# Mutating a three-helix minibinder against bacterial lumazine synthase

The target is 6,7-dimethyl-8-ribityllumazine synthase from bacteria, an enzyme of riboflavin biosynthesis. The binder is a 65-residue minibinder.

Target sequence: MSLLPTRISILAAEFNKSIIDTMISEAQKTAREAGITDIRVIKVAGCYEIPLIAELELSQSDTGIVVALGYIERGETLHGEVMGNVVHQALVQLQLKHRKPVGIGIIGPGATEEQAQARKVDYAQAAVRASLKNWSLLQGSQKKS

Starting binder sequence: GVTEEEMERIFEEVADEARREFGVSEADYILLKGGAESYAMTFDPSPEEFRETVKLFFEMAHRLN

The site is built mostly from two stretches of target helix. One runs from G84 to K97 and offers H88, V92 and L96; the other, near the end of the chain, offers N134, L137, L138 and S141. The loop residues R99 to P101 and G108 to P109 complete it.

Helix 2 of the binder does most of the work. Its I30 sits on the target's N134, L137 and L138, D28 forms a salt bridge with R99, and F43 packs against G84, N85, H88 and P109. Helix 3 adds F57, M60, A61 and L64 along V92, Q93 and L96, and N65 hydrogen-bonds to R99.

Structures and outcomes alike are computed, so real binding may differ from what is described here. Each candidate is compared with the running best, which at first is the starting design.

## G35A with K55R

Once the G35A and K55R variant is considered, binding of the binder to the target is expected to increase relative to the running best. G35, on helix 2, only grazes the target's H88, V92 and Q95; A35 settles against V92. Position 55, on helix 3, has no steady target contact with either side chain. Some contacts disappear, including backbone hydrogen bonds from L31 to Q95 and from Y39 to H88. The added methyl at 35 probably helps, though the two mutations are not separated. Both carry forward.

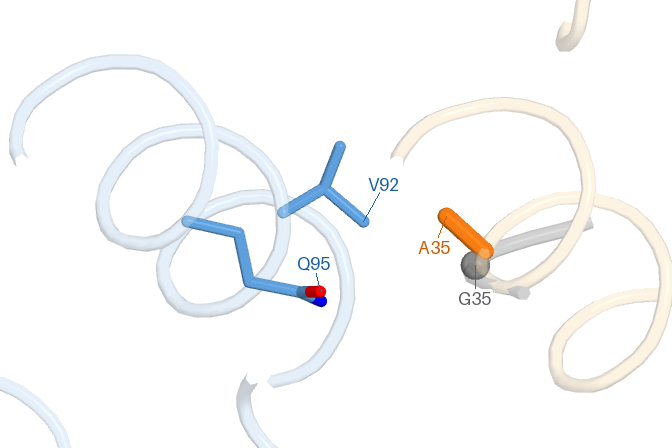
Close-up of G35A, with the old side chain gray, the new one orange and target residues V92 and Q95 blue. Each close-up shows one of several predicted models, with close polar atoms joined by dashes; the text goes by what most predictions agree on, which may be fewer bonds.

## E26D

The likely effect of E26D is that binding gets neither stronger nor weaker. E26, at the start of helix 2, packs on the target's S141 and forms a salt bridge with K144. D26 keeps the negative charge on a shorter side chain, loses the salt bridge and only just reaches S141. The predicted cost is negligible, so this edge contact seems to matter little. The running best is unchanged.

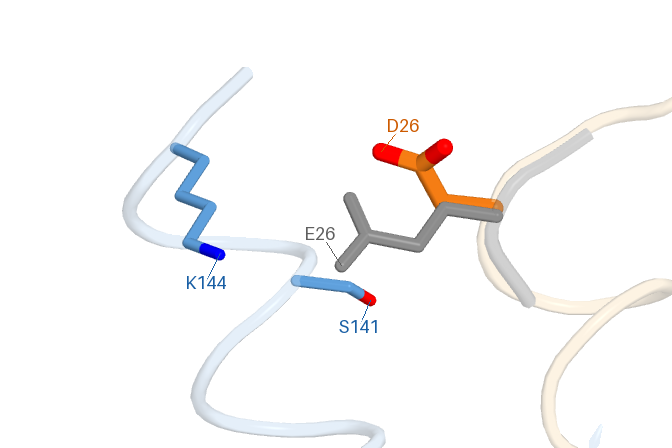
Close-up of E26D beside target residues S141 and K144.

## F43L with F57L

For the F43L and F57L variant, we'd expect binding to be much weaker than the running best's. F43, on helix 2, packs on the target's G84, N85, H88 and P109, while F57, on helix 3, packs on V92. The model gives no reliable placement for the double mutant, so its new contacts cannot be read. Losing two aromatic rings at once is a plausible cause, but the pair cannot say which matters more. The running best stays.

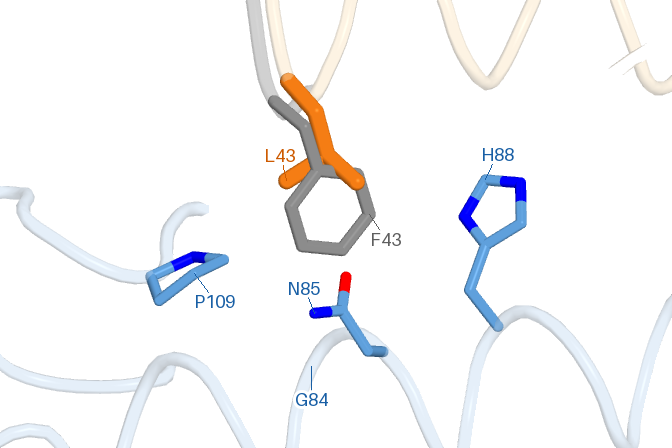
Close-up of F43L with target residues G84, N85, H88 and P109.

## A35Y with Y39S

Predicted binding affinity following A35Y and Y39S turns out much lower. A35 packs on the target's V92, and Y39, one turn further along helix 2, lightly touches N85. Once again the modelled complex is too uncertain to show where the new side chains go. Tyrosine is far bulkier than alanine and may not fit at 35, but the loss of Y39 could also contribute. Neither mutation is kept.

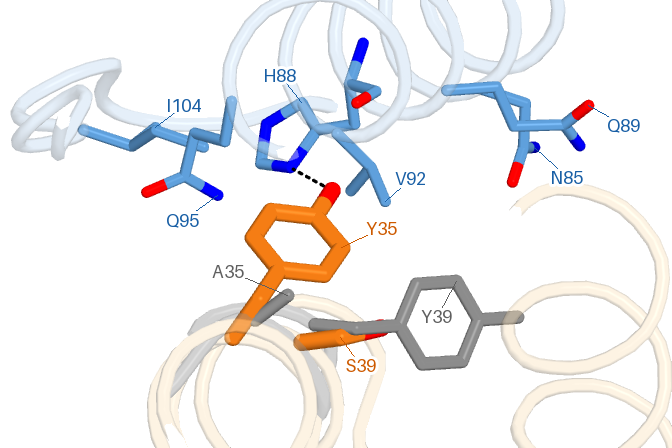
Close-up of A35Y and Y39S with target residues N85, H88, Q89, V92, Q95 and I104.

## G34L with N65D

Once the G34L and N65D variant is considered, binding is expected to decrease relative to the running best. G34, on helix 2, hardly meets the target's N134; L34 packs on both A130 and N134. At the binder's C-terminus, N65 hydrogen-bonds to R99, and D65 replaces that with a salt bridge. Both positions appear to gain contact, so the contacts do not explain the loss. The running best stands.

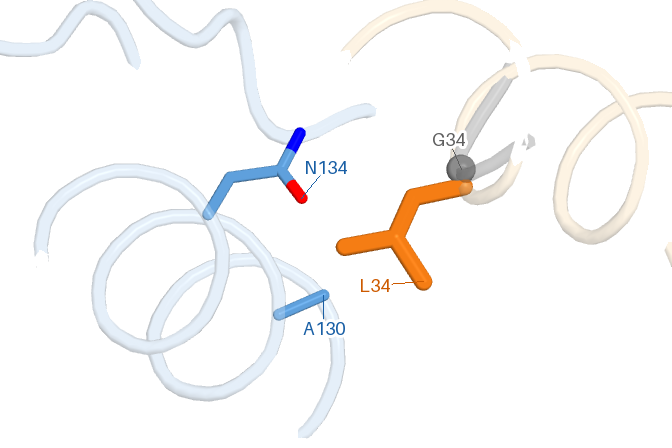
Close-up of G34L with target residues A130 and N134.

## F57Y

The likely effect of F57Y is that binding gets stronger. F57, on helix 3, packs on the target's V92. Y57 keeps that packing and adds a hydrogen bond to H88. The natural inference is that the hydroxyl gives a polar neighbor a partner while the ring still covers the nonpolar one. As a single mutation, it takes the credit alone, and Y57 joins the running best.

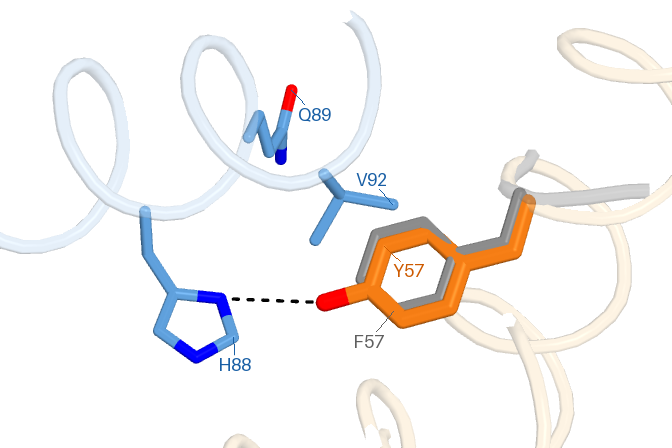
Close-up of F57Y with target residues H88, Q89 and V92.

## I30E

For the I30E variant, we'd expect binding to be much weaker than the running best's. I30, on helix 2, packs on the target's N134, L137 and L138. The model cannot place the mutant with any confidence. A negative charge facing two leucines is a likely reason, since nothing nonpolar there can repay the cost of burying it. I30 remains.

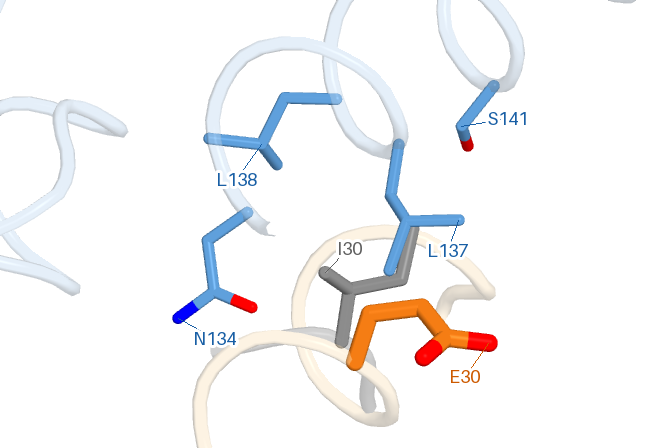
Close-up of I30E with target residues N134, L137, L138 and S141.

## S38L with F43T

Predicted binding affinity following S38L and F43T turns out much lower. S38, on helix 2, hydrogen-bonds to the target's H88; L38 packs on A130 instead. F43 covers G84, N85, H88 and P109, whereas T43 holds no steady contact. Nearby, M41 gains A126 and T42 gains Y123, while M60 trades V92 and L96 for Q89. The short threonine probably leaves the F43 site uncovered, though S38L may share the blame. The running best is unchanged.

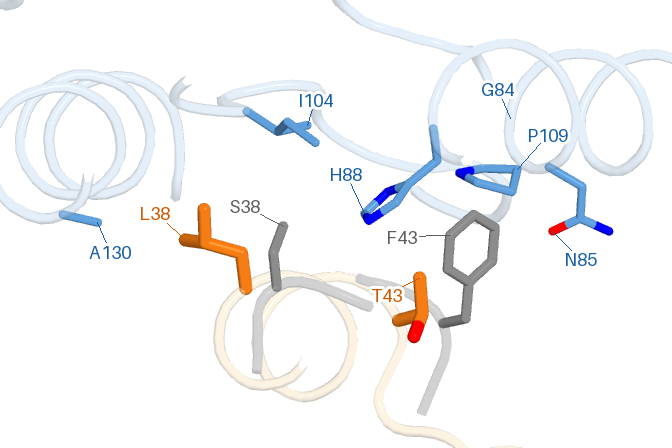
Close-up of F43T and S38L with target residues G84, N85, H88, I104, P109 and A130.

## L31R with F43Y

Once the L31R and F43Y variant is considered, binding is expected to decrease sharply relative to the running best. L31, on helix 2, packs on the target's Q95, L96, R99 and L138, and F43 holds its usual four residues. No trustworthy pose emerges for the mutant. Arginine at 31 would bring a positive charge near the target's own R99, a plausible source of repulsion, but F43Y is not tested separately here. Both mutations are dropped.

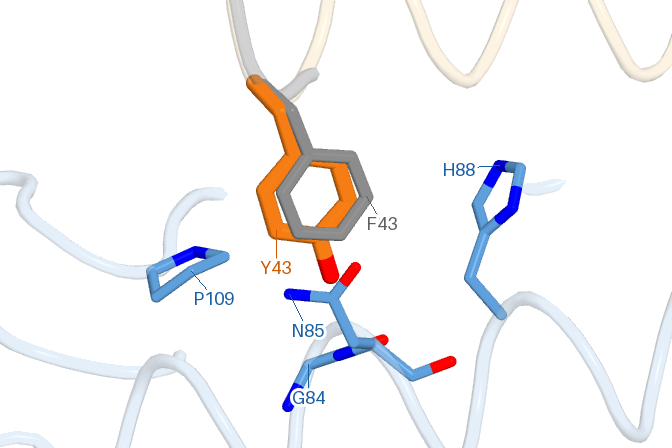
Close-up of F43Y, laid onto the earlier design's pose, with target residues G84, N85, H88 and P109.

## F43M

The likely effect of F43M is that binding gets neither stronger nor weaker. M43 packs on the same target residues as F43: G84, N85, H88 and P109. Methionine is also large and nonpolar, which probably explains why it can stand in for the ring. With no predicted gain, F43 stays in the running best.

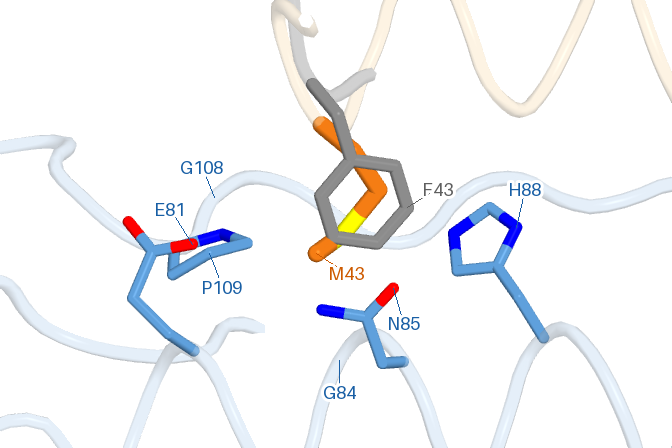
Close-up of F43M with target residues E81, G84, N85, H88, G108 and P109.

## S38R with F43Y

For the S38R and F43Y variant, we'd expect binding to be weaker than the running best's. S38 gives up its hydrogen bond to the target's H88, and R38 makes one to the backbone of I104. Y43 still packs on N85, H88 and P109 and adds hydrogen bonds to N85 and to the backbone of G84 and N85. A27 loses its packing on R99. With so many polar contacts gained, the contact picture does not account for the result. Neither mutation carries forward.

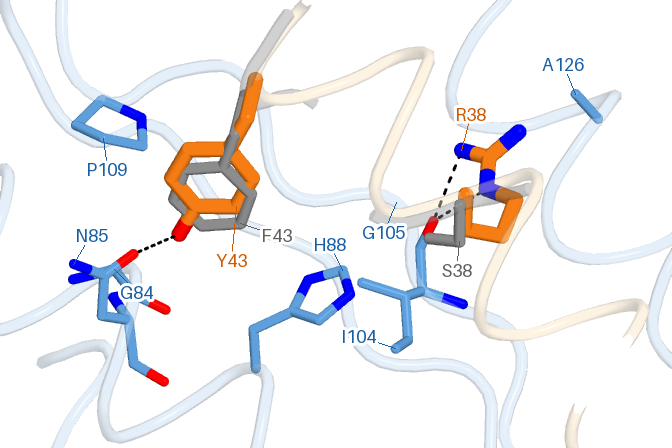
Close-up of F43Y and S38R with target residues G84, N85, H88, I104, G105, P109 and A126.

## I30L with N65Q

Predicted binding affinity following I30L and N65Q turns out lower. I30 touches the target's N134, L137 and L138, but L30 keeps only L137. N65 hydrogen-bonds to R99, and the longer Q65 finds no steady partner. Contact is lost at both positions, which fits the drop without dividing it between them. The running best holds.

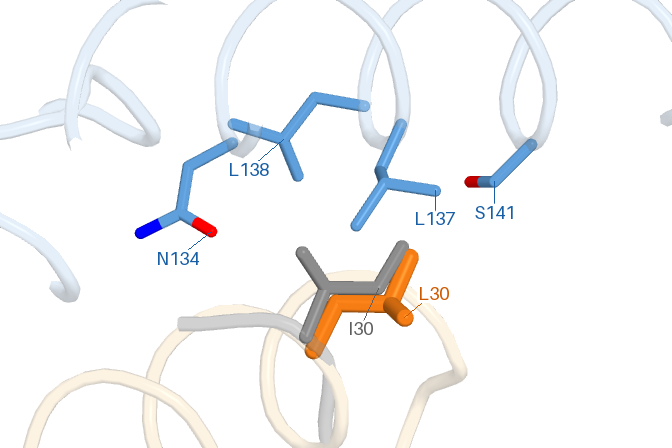
Close-up of I30L with target residues N134, L137, L138 and S141.

## F43S with L64T

Once the F43S and L64T variant is considered, binding is expected to fall far below the running best. S43 makes no steady contact where F43 packs on the target's G84, N85, H88 and P109. On helix 3, L64 packs on L96, while T64 hydrogen-bonds to Q93 instead. M41 gains Y123, but A27 loses R99 and M60 loses L96. Both mutations replace a nonpolar side chain with a smaller polar one, a likely reason for the loss. The running best stays.

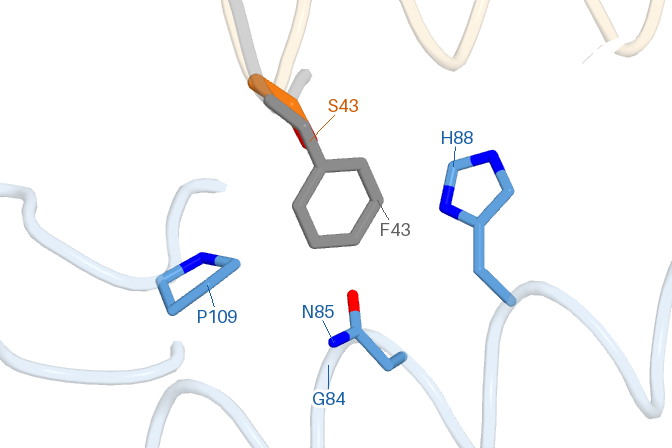
Close-up of F43S with target residues G84, N85, H88 and P109.

## G34D with A35Y

The likely effect of G34D and A35Y is that binding gets much weaker. D34 hydrogen-bonds to the target's N134, which G34 hardly meets. Y35 packs on V92, Q95 and I104 and hydrogen-bonds to Q95 and to the backbone of V102, far more than A35's packing on V92. Only A27's contact with R99 is lost. The contacts point the other way from the outcome; the strain of fitting a bulky ring may be hidden from them. A35 and G34 remain.

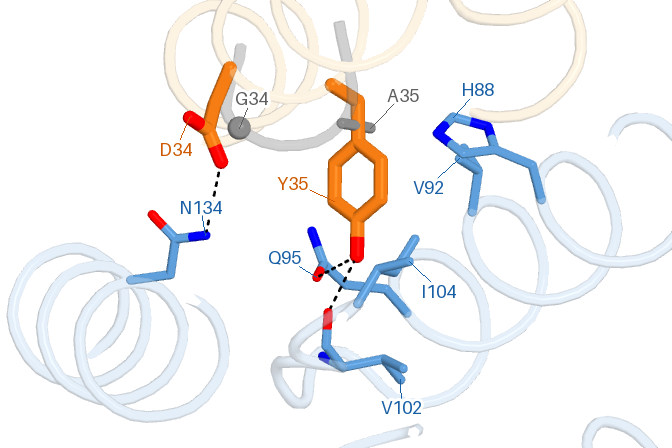
Close-up of A35Y and G34D with target residues H88, V92, Q95, V102, I104 and N134.

## I30Y

For the I30Y variant, we'd expect binding to be much weaker than the running best's. Y30 packs only on the target's L137, losing the N134 and L138 contacts of I30. Tyrosine is larger and carries a hydroxyl, so it probably fits this compact, largely nonpolar spot poorly. I30 is retained.

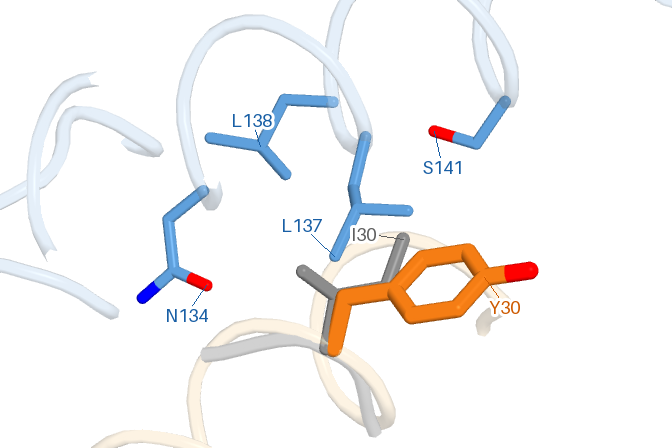
Close-up of I30Y with target residues N134, L137, L138 and S141.

## T53Q with L56K

Predicted binding affinity following T53Q and L56K turns out higher. Both positions lie on helix 3, and neither side chain has a steady target contact before or after. The one change recorded at the interface is that M60 also packs on the target's Q89. That hardly explains the gain, and the two mutations are not separated. Both enter the running best.

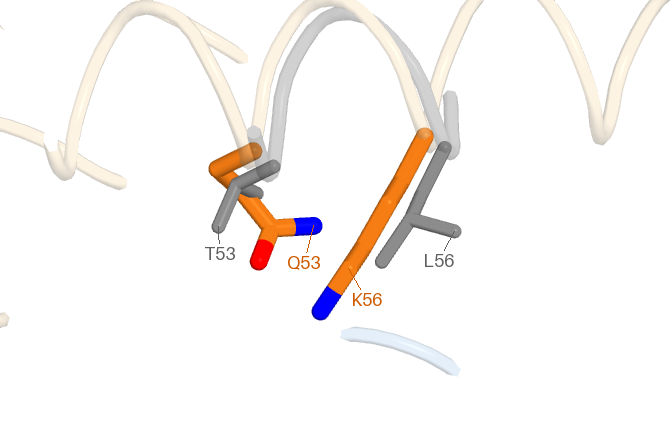
Close-up of T53Q and L56K, where no target residue is close enough to be drawn.

## F43N

Once the F43N variant is considered, binding is expected to decrease greatly relative to the running best. N43 makes no steady contact, so the packing on the target's G84, N85, H88 and P109 is gone. The hydrogen bond from S38 to H88 and the packing of M60 on Q89 go too. Asparagine is small and polar, a likely mismatch where a large nonpolar side chain had packed. F43 stays.

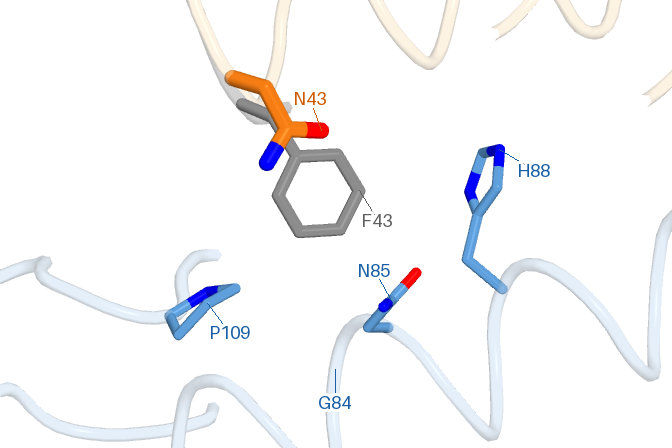
Close-up of F43N with target residues G84, N85, H88 and P109.

## M7Q with M41K

The likely effect of M7Q and M41K is that binding gets neither stronger nor weaker. Position 7, on helix 1, has no steady target contact either way. On helix 2, M41 just brushes the target's Y123, while K41 packs on it and forms a salt bridge with D122. Opposite charges pair as expected, yet no net gain is predicted. The running best is unchanged.

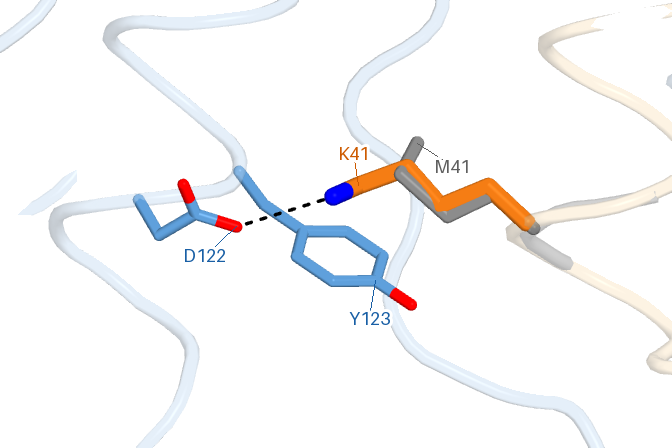
Close-up of M41K with target residues D122 and Y123.

## The best design

The best design carries G35A, T53Q, K55R, L56K and F57Y, and its binding is predicted to be far stronger than the starting design's.

Final binder sequence: GVTEEEMERIFEEVADEARREFGVSEADYILLKGAAESYAMTFDPSPEEFREQVRKYFEMAHRLN

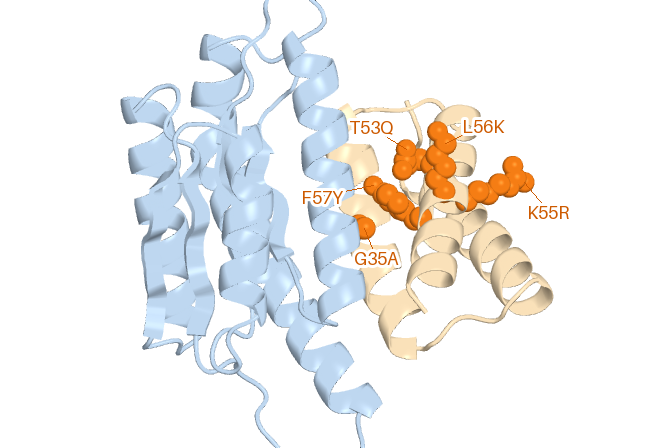
The whole final complex, with the target pale blue, the binder pale orange and the side chains that differ from the start shown as orange spheres.

## What this target wants from a binder

The predictions favor a large nonpolar side chain at 43, against the target's G84, N85, H88 and P109. Phenylalanine and methionine are rated alike; asparagine alone is costly, and serine and threonine fail in pairs. Tyrosine and leucine also appear only in losing pairs, so their own effects remain uncertain.

Position 30 favors isoleucine against N134, L137 and L138. Glutamate and tyrosine each cost a great deal, and leucine loses ground alongside N65Q. Position 57 favors tyrosine, which covers V92 and reaches H88.

Position 35 favors something small: alanine arrives with a gain, while tyrosine sits in two badly losing pairs. Changes at 31, 34, 38, 64 and 65 appear only in losing pairs, so keeping L31, G34, S38, L64 and N65 is the cautious choice. D28, L32, M60 and A61 also line the interface but are never varied, so their importance is inferred from contacts alone.

At the edges, 26 and 41 look tolerant, and new salt bridges or hydrogen bonds do not reliably bring a predicted gain. Away from the contact surface, polar or charged side chains at 53, 55 and 56 accompany gains, for reasons the contacts leave open. Above all, the predictions advise against small polar side chains at 43 and charge or extra bulk at 30.